# Mutating an antibody against a bacterial UPF0033 domain-containing protein

The target is a bacterial UPF0033 domain-containing protein, or one domain of it: MTQGPKVVNPDKHIDCIGLFCPMPIVKTREAMREMVLGQVLEMLSDDPGSDPDMRVWAERSGNELLEVSRARAIYRFLVRKTR

The starting antibody Fv, numbered sequentially along each chain: VH: EVQLVESGGGLVQPGGSLRLSCAASGFNFSTSFMNWVRQAPGKGLEWVGEILDRFGDYTTHYAESVKGRFTISRDDSKNSLYLQMNSLKTEDTAVYYCARELVIILSPGGYREQMGPWGQGTTVTVSS VL: DIVMTQTPLSLSVTPGQPASISCKSSQSLLGGDGIIYLNWVLQKPGQSPQRLIYEASNRASGVPDRFSGSGSGTDFTLKISRVEAEDVGVYYCMQDLKHLTFGQGTKLEIK

Computed backbone of the complex, before any changes:
Amino acid sequence: MTQGPKVVNPDKHIDCIGLFCPMPIVKTREAMREMVLGQVLEMLSDDPGSDPDMRVWAERSGNELLEVSRARAIYRFLVRKTR
Amino acid sequence: EVQLVESGGGLVQPGGSLRLSCAASGFNFSTSFMNWVRQAPGKGLEWVGEILDRFGDYTTHYAESVKGRFTISRDDSKNSLYLQMNSLKTEDTAVYYCARELVIILSPGGYREQMGPWGQGTTVTVSS
Amino acid sequence: DIVMTQTPLSLSVTPGQPASISCKSSQSLLGGDGIIYLNWVLQKPGQSPQRLIYEASNRASGVPDRFSGSGSGTDFTLKISRVEAEDVGVYYCMQDLKHLTFGQGTKLEIK
């Protein structure tokens, strides 16, 4: 398996569309508790505050933020559980 | 390499049916919103409809001109988008394109667009 | 639906001269995230459409810097500082705040 495509298939998905700060972060933490190390969480949010919040949370929690992307105003976060 | 390839166009009589396919490769199809766009001979681009991804519950929306006659579907396991066209009319004559909605990567690697590819198109001709 | 209106619908330009195309939307294209969801698309003769500008002013990869976009709210402009022969085709503004809608197109020709 090469790393050239950079496509990551998530192990768990949570839908935070319609939720506002701090709920996308809260849901992310809850989902991560149920995951094993190395698994990838996908979180969707239409709250633009989720972008800076997820970056701070991932740094402080020690988990790896693999990608942040956007289609229309829907933000997609891929996070690997590393702690 | 990002590619979209439409197929299934042809000549059909009014009232007939036709199914178009779009094969996708080189990008994450399962997390992409997909669109059908058409262009009648000598005319501008016209949006036909969209289908959201799995997280948007595969919700579809259609232009008023095709609502009730056209159905968009997708098969993420085959990276394929479909357009079922029923009750075709002469005004449906056009080149049909499938198109990926624009995705912006915010990180890693800095802010950048991912190329929103358009297919080469497939021609549908509805005439007696 | 968000209606997109372009002017002019046809433009004939001497090579090396500038060109300007206007686009108006029936409602603001400013999203709640502060992003302007306005795109410019070029369809060259015999080719599929290609994106030139996204977010009103950002050039897509590979697009020459003689193309620039500007505008806010409901009024947008595409400018070509010096038109070249390869720029011929039909230019569309397109919004993606909601489902896609296109302007009528502006045909650019060399005279």

Every structure and outcome here is a computed prediction, and nothing has been measured.

## Light-chain D to Y at position 96

The starting antibody is the first template, the best design so far against which mutations are judged. Its light-chain D96 only grazes target R72. With tyrosine, predicted binding is weaker, and the mutation is dropped.

Y96 also just grazes R72, while several heavy-chain contacts rearrange. Losing a negative charge near the arginine may be the cost.

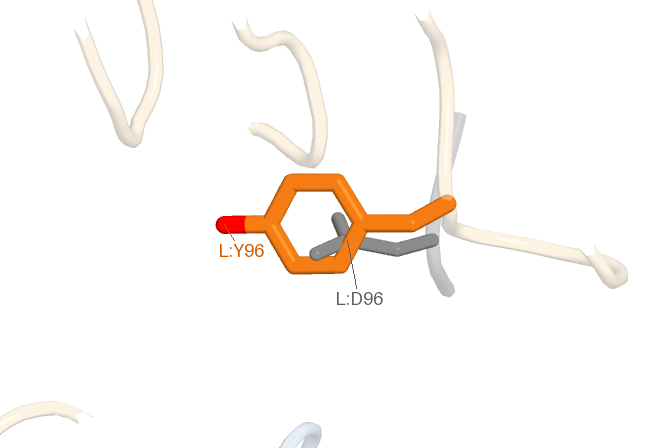
Light-chain D to Y at position 96, old side chain gray and new orange, with no target residue (blue in close-ups) near enough to draw. Only one of the repeated predictions is pictured each time, with dashes for its possible hydrogen bonds; a bond that most other predictions lack is treated as absent in the text.

## Light-chain I to W at position 35 and Y to F at position 37

Light-chain I35 rests against target R70. Y37 packs against target R70, R72 and A73, hydrogen bonding to the first and to the backbone of the other two. The pair weakens predicted binding and is discarded.

Both new residues keep their packing, but phenylalanine has no hydroxyl and those hydrogen bonds vanish. That is a plausible cause, though the bulk of W35 could also contribute.

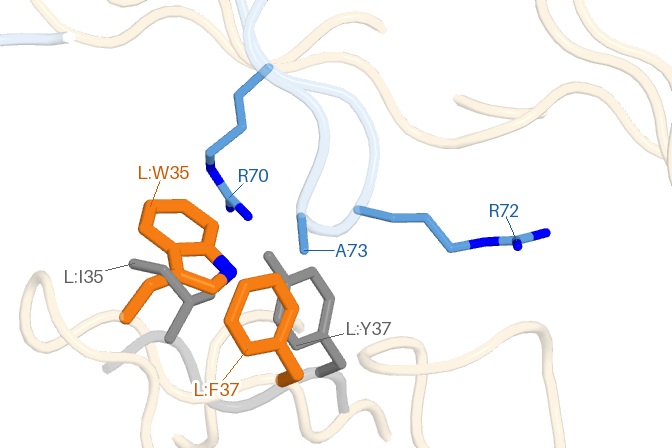
Light-chain I to W at position 35 and Y to F at position 37, with target R70, R72 and A73.

## Heavy-chain I to T at position 105

In CDR-H3, I105 brushes the target strand at E67, V68 and S69. Predicted binding is weaker with threonine, so isoleucine stays.

T105 still brushes V68 and S69. Such faint contacts do not explain the result.

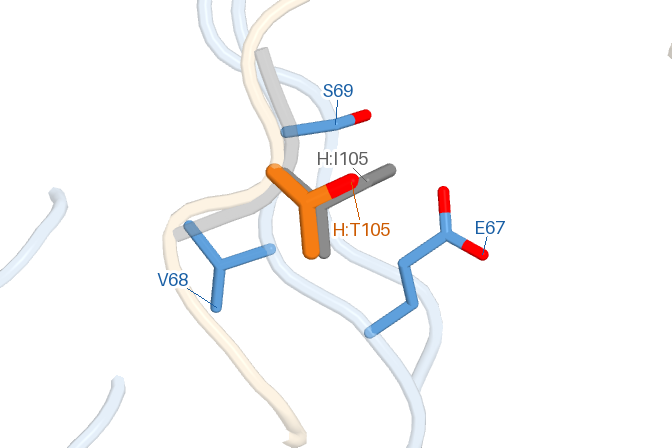
Heavy-chain I to T at position 105, with target E67, V68 and S69.

## Heavy-chain F to W at position 33

F33, in CDR-H1, lies against target R72 and I74. Tryptophan makes predicted binding stronger, and this design becomes the template.

W33 keeps R72 but loses steady contact with I74. Its broader, electron-rich ring may be a better partner for the arginine's flat, positive head.

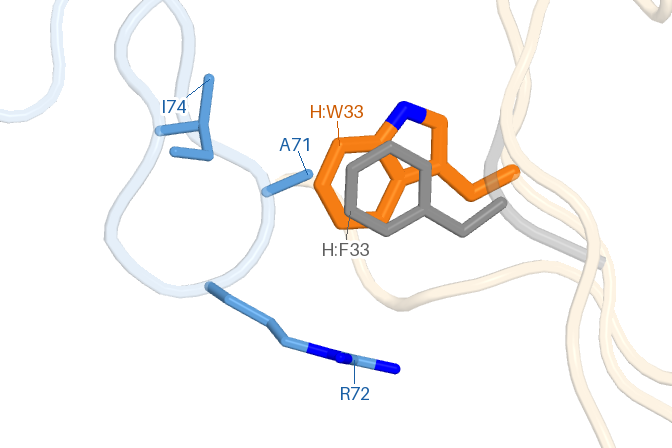
Heavy-chain F to W at position 33, with target A71, R72 and I74.

## Heavy-chain S to D at position 107

The backbone of S107, in CDR-H3, hydrogen bonds to that of target V68. Predicted binding becomes far weaker, and the template is unchanged.

D107 keeps the bond, packs against V68 and even forms a salt bridge with target R55, so the contacts do not account for the loss. Stripping water from a carboxylate in a tight spot may cost more than the bridge returns.

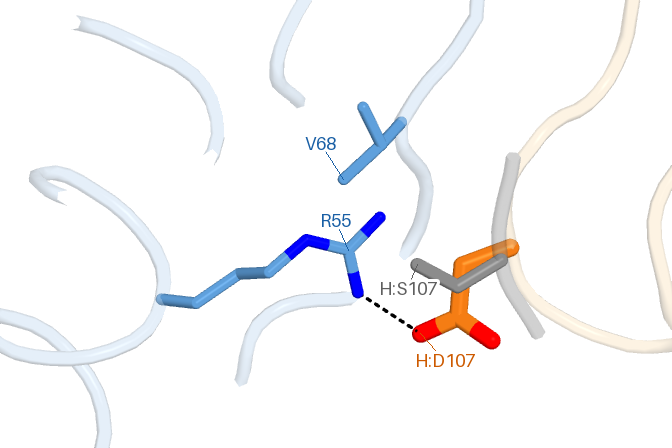
Heavy-chain S to D at position 107, with target R55 and V68.

## Heavy-chain F to S at position 27 and N to V at position 28

In CDR-H1, F27 has no consistent target contact, and N28 skims target V7 and V8. This design has much weaker predicted binding and is set aside.

S27 now meets V7, and V28 skims target E67 and R76. The antibody shifts, with heavy-chain V103 replacing I104 as the backbone partner of target R70. F27 may have supported its loop from within, but the two mutations cannot be separated.

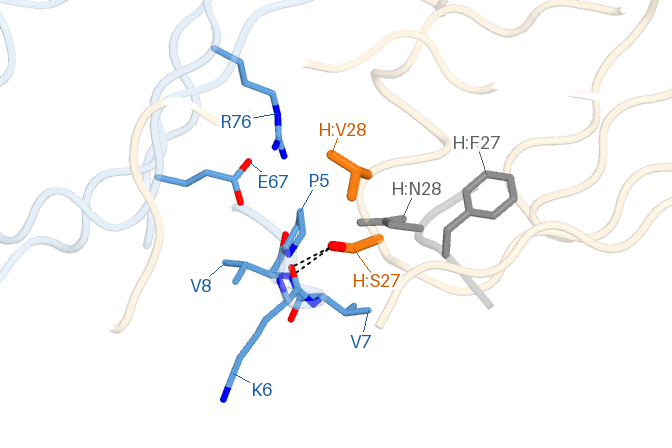
Heavy-chain F to S at position 27 and N to V at position 28, with target residues including V7, V8, E67 and R76.

## Heavy-chain G to Q at position 26 and Y to D at position 111

G26, in CDR-H1, makes no lasting target contact, while Y111, in CDR-H3, lightly touches target R70. Predicted binding comes out weaker, and neither mutation is kept.

Q26 just reaches target P5, and D111 loses touch with R70. Either glycine's flexibility or the ring near the arginine may be missed.

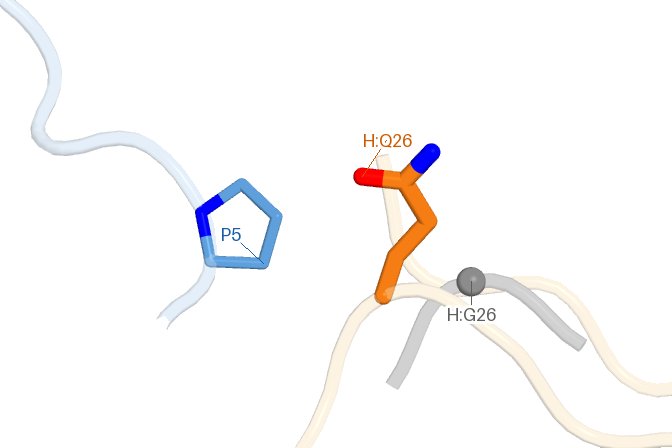
Heavy-chain G to Q at position 26, with target P5.

## Light-chain H to D at position 99

H99, in CDR-L3, sits at the fringe of target R72. Predicted binding is about the same, and the template keeps histidine.

D99 remains at the fringe and forms no salt bridge. An opposite charge merely in the neighborhood seems to offer little here.

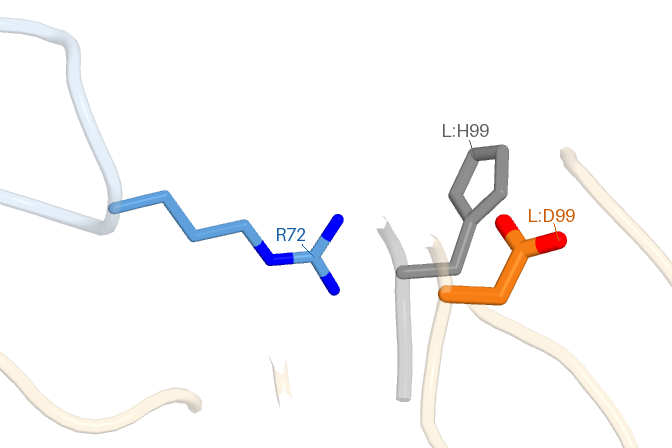
Light-chain H to D at position 99, with target R72.

## Light-chain E to Q at position 55

E55, in CDR-L2, forms a salt bridge with target R70. Glutamine leaves predicted binding far weaker and is rejected.

The antibody can no longer be placed reliably on the target, so there are no new contacts to read. Because glutamine is nearly glutamate's shape, the missing charge is the likely cause.

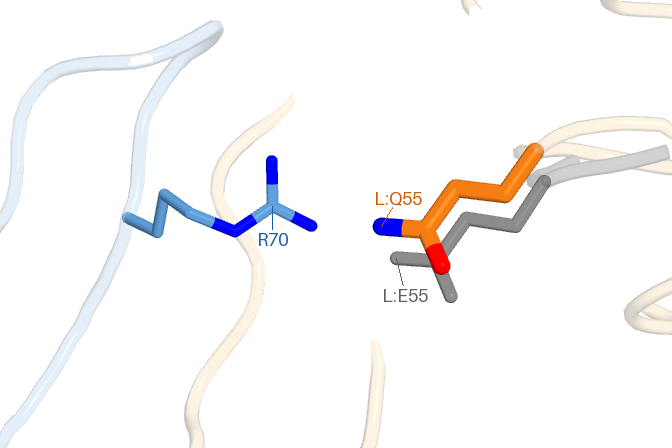
Light-chain E to Q at position 55, with target R70.

## Heavy-chain F to A at position 55

F55, in CDR-H2, covers the target's strand residues H13, E42 and L44. Predicted binding is stronger with alanine, which joins W33 in the template.

A55 touches the same residues, while heavy-chain R54 gains contact with target H13 and W33 with target A71. The smaller side chain may let the loop settle closer, even though heavy-chain D53 now approaches the like-charged target E42.

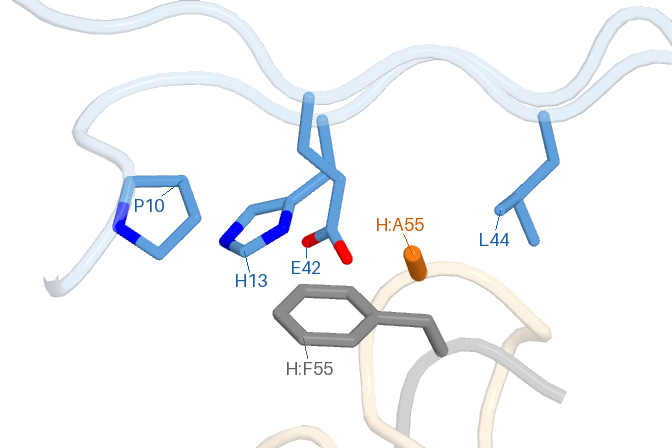
Heavy-chain F to A at position 55, with target P10, H13, E42 and L44.

## Heavy-chain S to T at position 107

Heavy-chain S107 pairs its backbone with target V68. With threonine, predicted binding is much weaker, so serine remains.

T107 loses that hydrogen bond, and nearby packing on target E67 and S69 goes too, although heavy-chain L106 gains a backbone bond to target R55. Taken with the aspartate result, this suggests that the site tolerates little beyond serine's size.

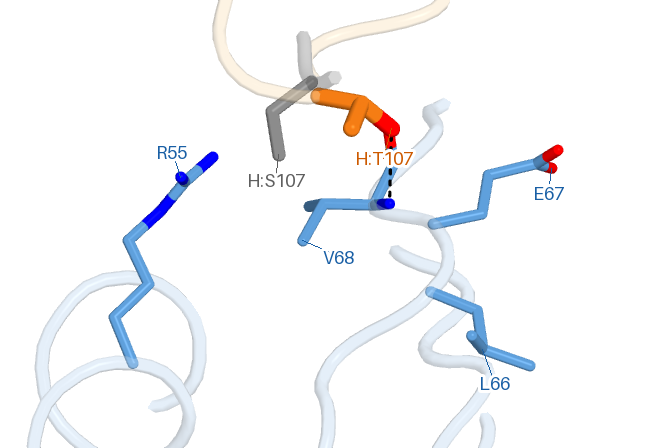
Heavy-chain S to T at position 107, with target R55, L66, E67 and V68.

## Light-chain E to K at position 55

Light-chain E55 is the salt-bridge partner of target R70. Lysine gives far weaker predicted binding and is not carried forward.

K55 hardly meets R70, and CDR-H3 loses packing on target E67 and S69. Neutral and positive replacements both fare badly, which points to a need for the negative charge.

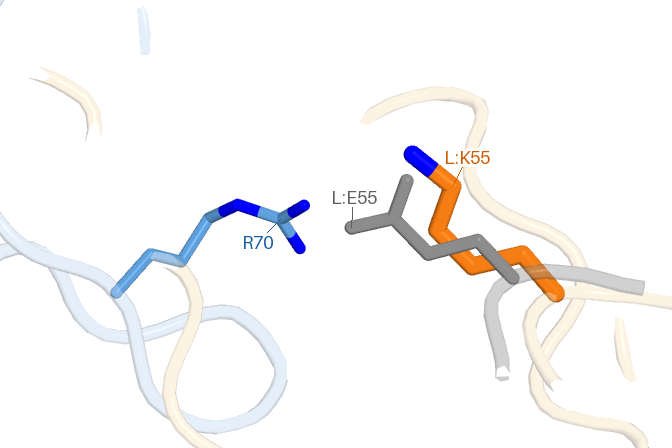
Light-chain E to K at position 55, with target R70.

## Heavy-chain L to F at position 106

L106, in CDR-H3, shares a backbone hydrogen bond with target V68 and nestles among V68, S69 and Y75. Predicted binding turns much weaker, and the template keeps leucine.

F106 retains all of this and also reaches target R70, so lost contacts are no explanation. A rigid, flat ring may simply fit this hollow less well.

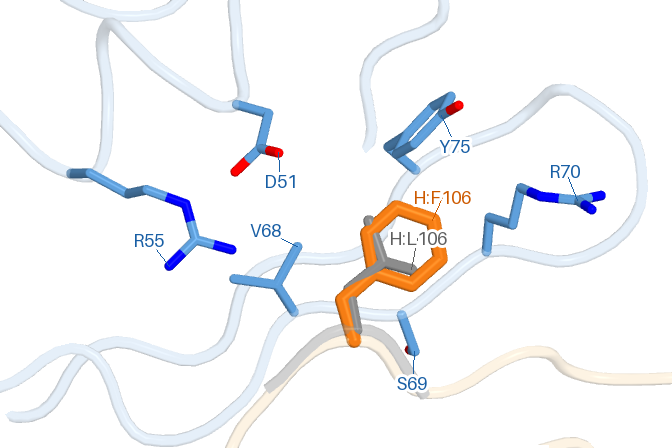
Heavy-chain L to F at position 106, with target residues including V68, S69, R70 and Y75.

## Heavy-chain G to N at position 56 and light-chain D to N at position 33

G56, in CDR-H2, grazes target L44. D33, in CDR-L1, packs against target P48 and Y75 and hydrogen bonds to the latter. Together the mutations make predicted binding stronger, and both enter the template.

N56 grazes target I17 and L44, and N33 keeps only P48. Elsewhere, heavy-chain S107 gains packing on target V68, CDR-H2 sheds some contacts, and its D53 no longer crowds target E42. Relief of that repulsion may help, but neither mutation can be credited alone.

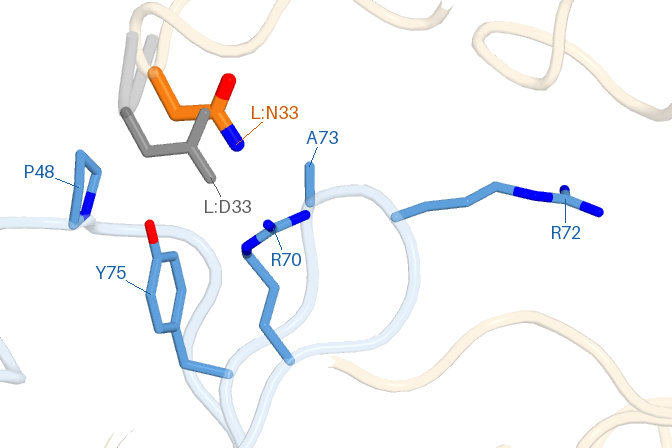
Light-chain D to N at position 33, with target P48, R70, R72, A73 and Y75.

## Heavy-chain S to G at position 30 and P to I at position 108

S30, in CDR-H1, has no stable target contact, and P108, in CDR-H3, skims target L66 and E67. The result is weaker predicted binding, so the template stands.

Neither new residue engages the target. Both mutations free the backbone, which could make the loops costlier to order on binding.

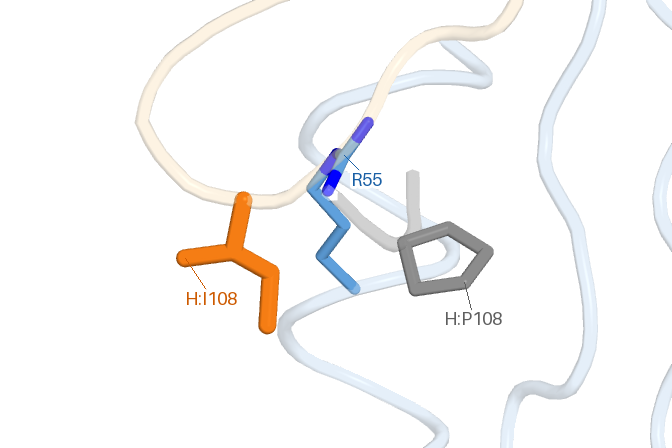
Heavy-chain P to I at position 108, with target R55 and the old binder laid onto the new pose.

## Heavy-chain L to I at position 102

L102, in CDR-H3, lightly touches target R70 and A71. Isoleucine weakens predicted binding and is dropped.

The contacts are unchanged and offer no explanation. Branching closer to the backbone might alter the loop's preferred shape.

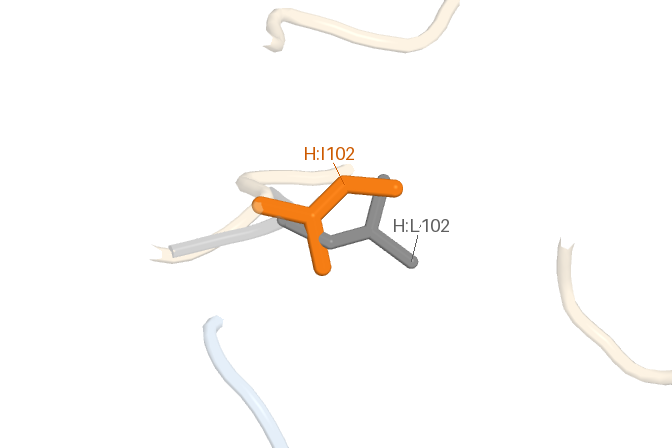
Heavy-chain L to I at position 102, with no target residue near enough to draw.

## Heavy-chain I to P at position 104

I104, in CDR-H3, packs against target R70, and their backbones share a hydrogen bond. Predicted binding is far weaker with proline, and isoleucine stays.

No trustworthy model of the complex emerges. Proline lacks an amide hydrogen and constrains the backbone, so it probably disrupts pairing with the target strand.

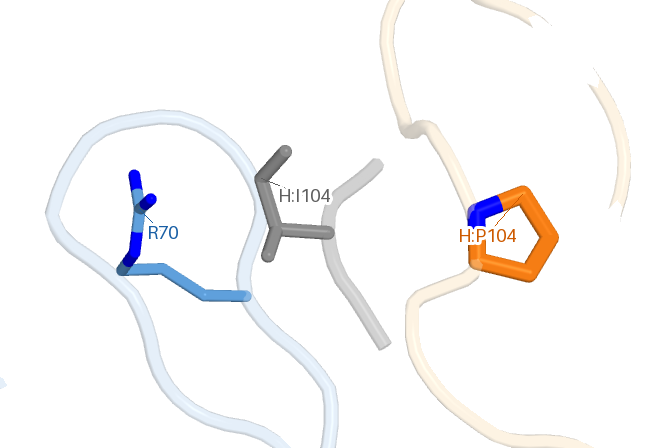
Heavy-chain I to P at position 104, with target R70 and the variant laid onto the earlier design's pose.

## What this target wants from a binder

The best design carries heavy-chain F to W at position 33, F to A at position 55 and G to N at position 56, plus light-chain D to N at position 33. Its predicted binding is far stronger than the starting antibody's, and its interface is modelled with confidence.

Its sequence: VH: EVQLVESGGGLVQPGGSLRLSCAASGFNFSTSWMNWVRQAPGKGLEWVGEILDRANDYTTHYAESVKGRFTISRDDSKNSLYLQMNSLKTEDTAVYYCARELVIILSPGGYREQMGPWGQGTTVTVSS VL: DIVMTQTPLSLSVTPGQPASISCKSSQSLLGGNGIIYLNWVLQKPGQSPQRLIYEASNRASGVPDRFSGSGSGTDFTLKISRVEAEDVGVYYCMQDLKHLTFGQGTKLEIK

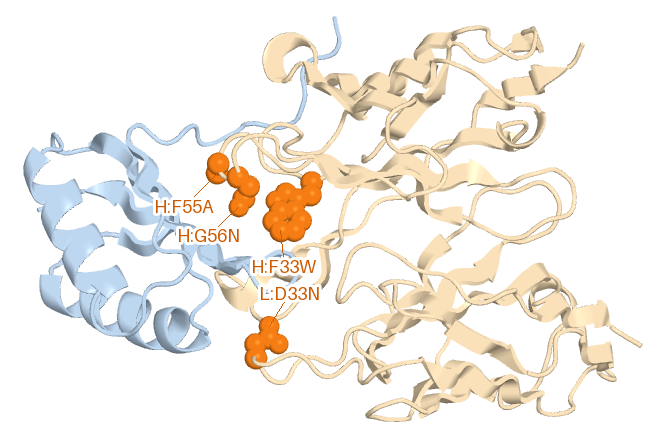
The final complex, target pale blue and binder pale orange, with side chains that differ from the start as orange spheres.

The predictions favor a CDR-H3 that pairs its backbone with the target strand from V68 to R70. That means keeping heavy-chain I104, an aliphatic leucine at 106 and a small serine at 107. Avoid proline at 104, phenylalanine at 106, and aspartate or threonine at 107, even where they add contacts.

They also favor surrounding two target arginines with acidic and aromatic side chains. R70 needs the negative charge of light-chain E55, with light-chain I35 and heavy-chain Y111 alongside. R72 takes salt bridges from heavy-chain E50 and E101, a broad ring from heavy-chain W33, and a hydrogen bond to its backbone from light-chain Y37.

At the edges, the predictions prefer a small residue at heavy-chain 55, and asparagines at heavy-chain 56 and light-chain 33 as a pair. They counsel caution with heavy-chain F27, L102, I105 and P108, which touch the target little but may hold the loops in shape.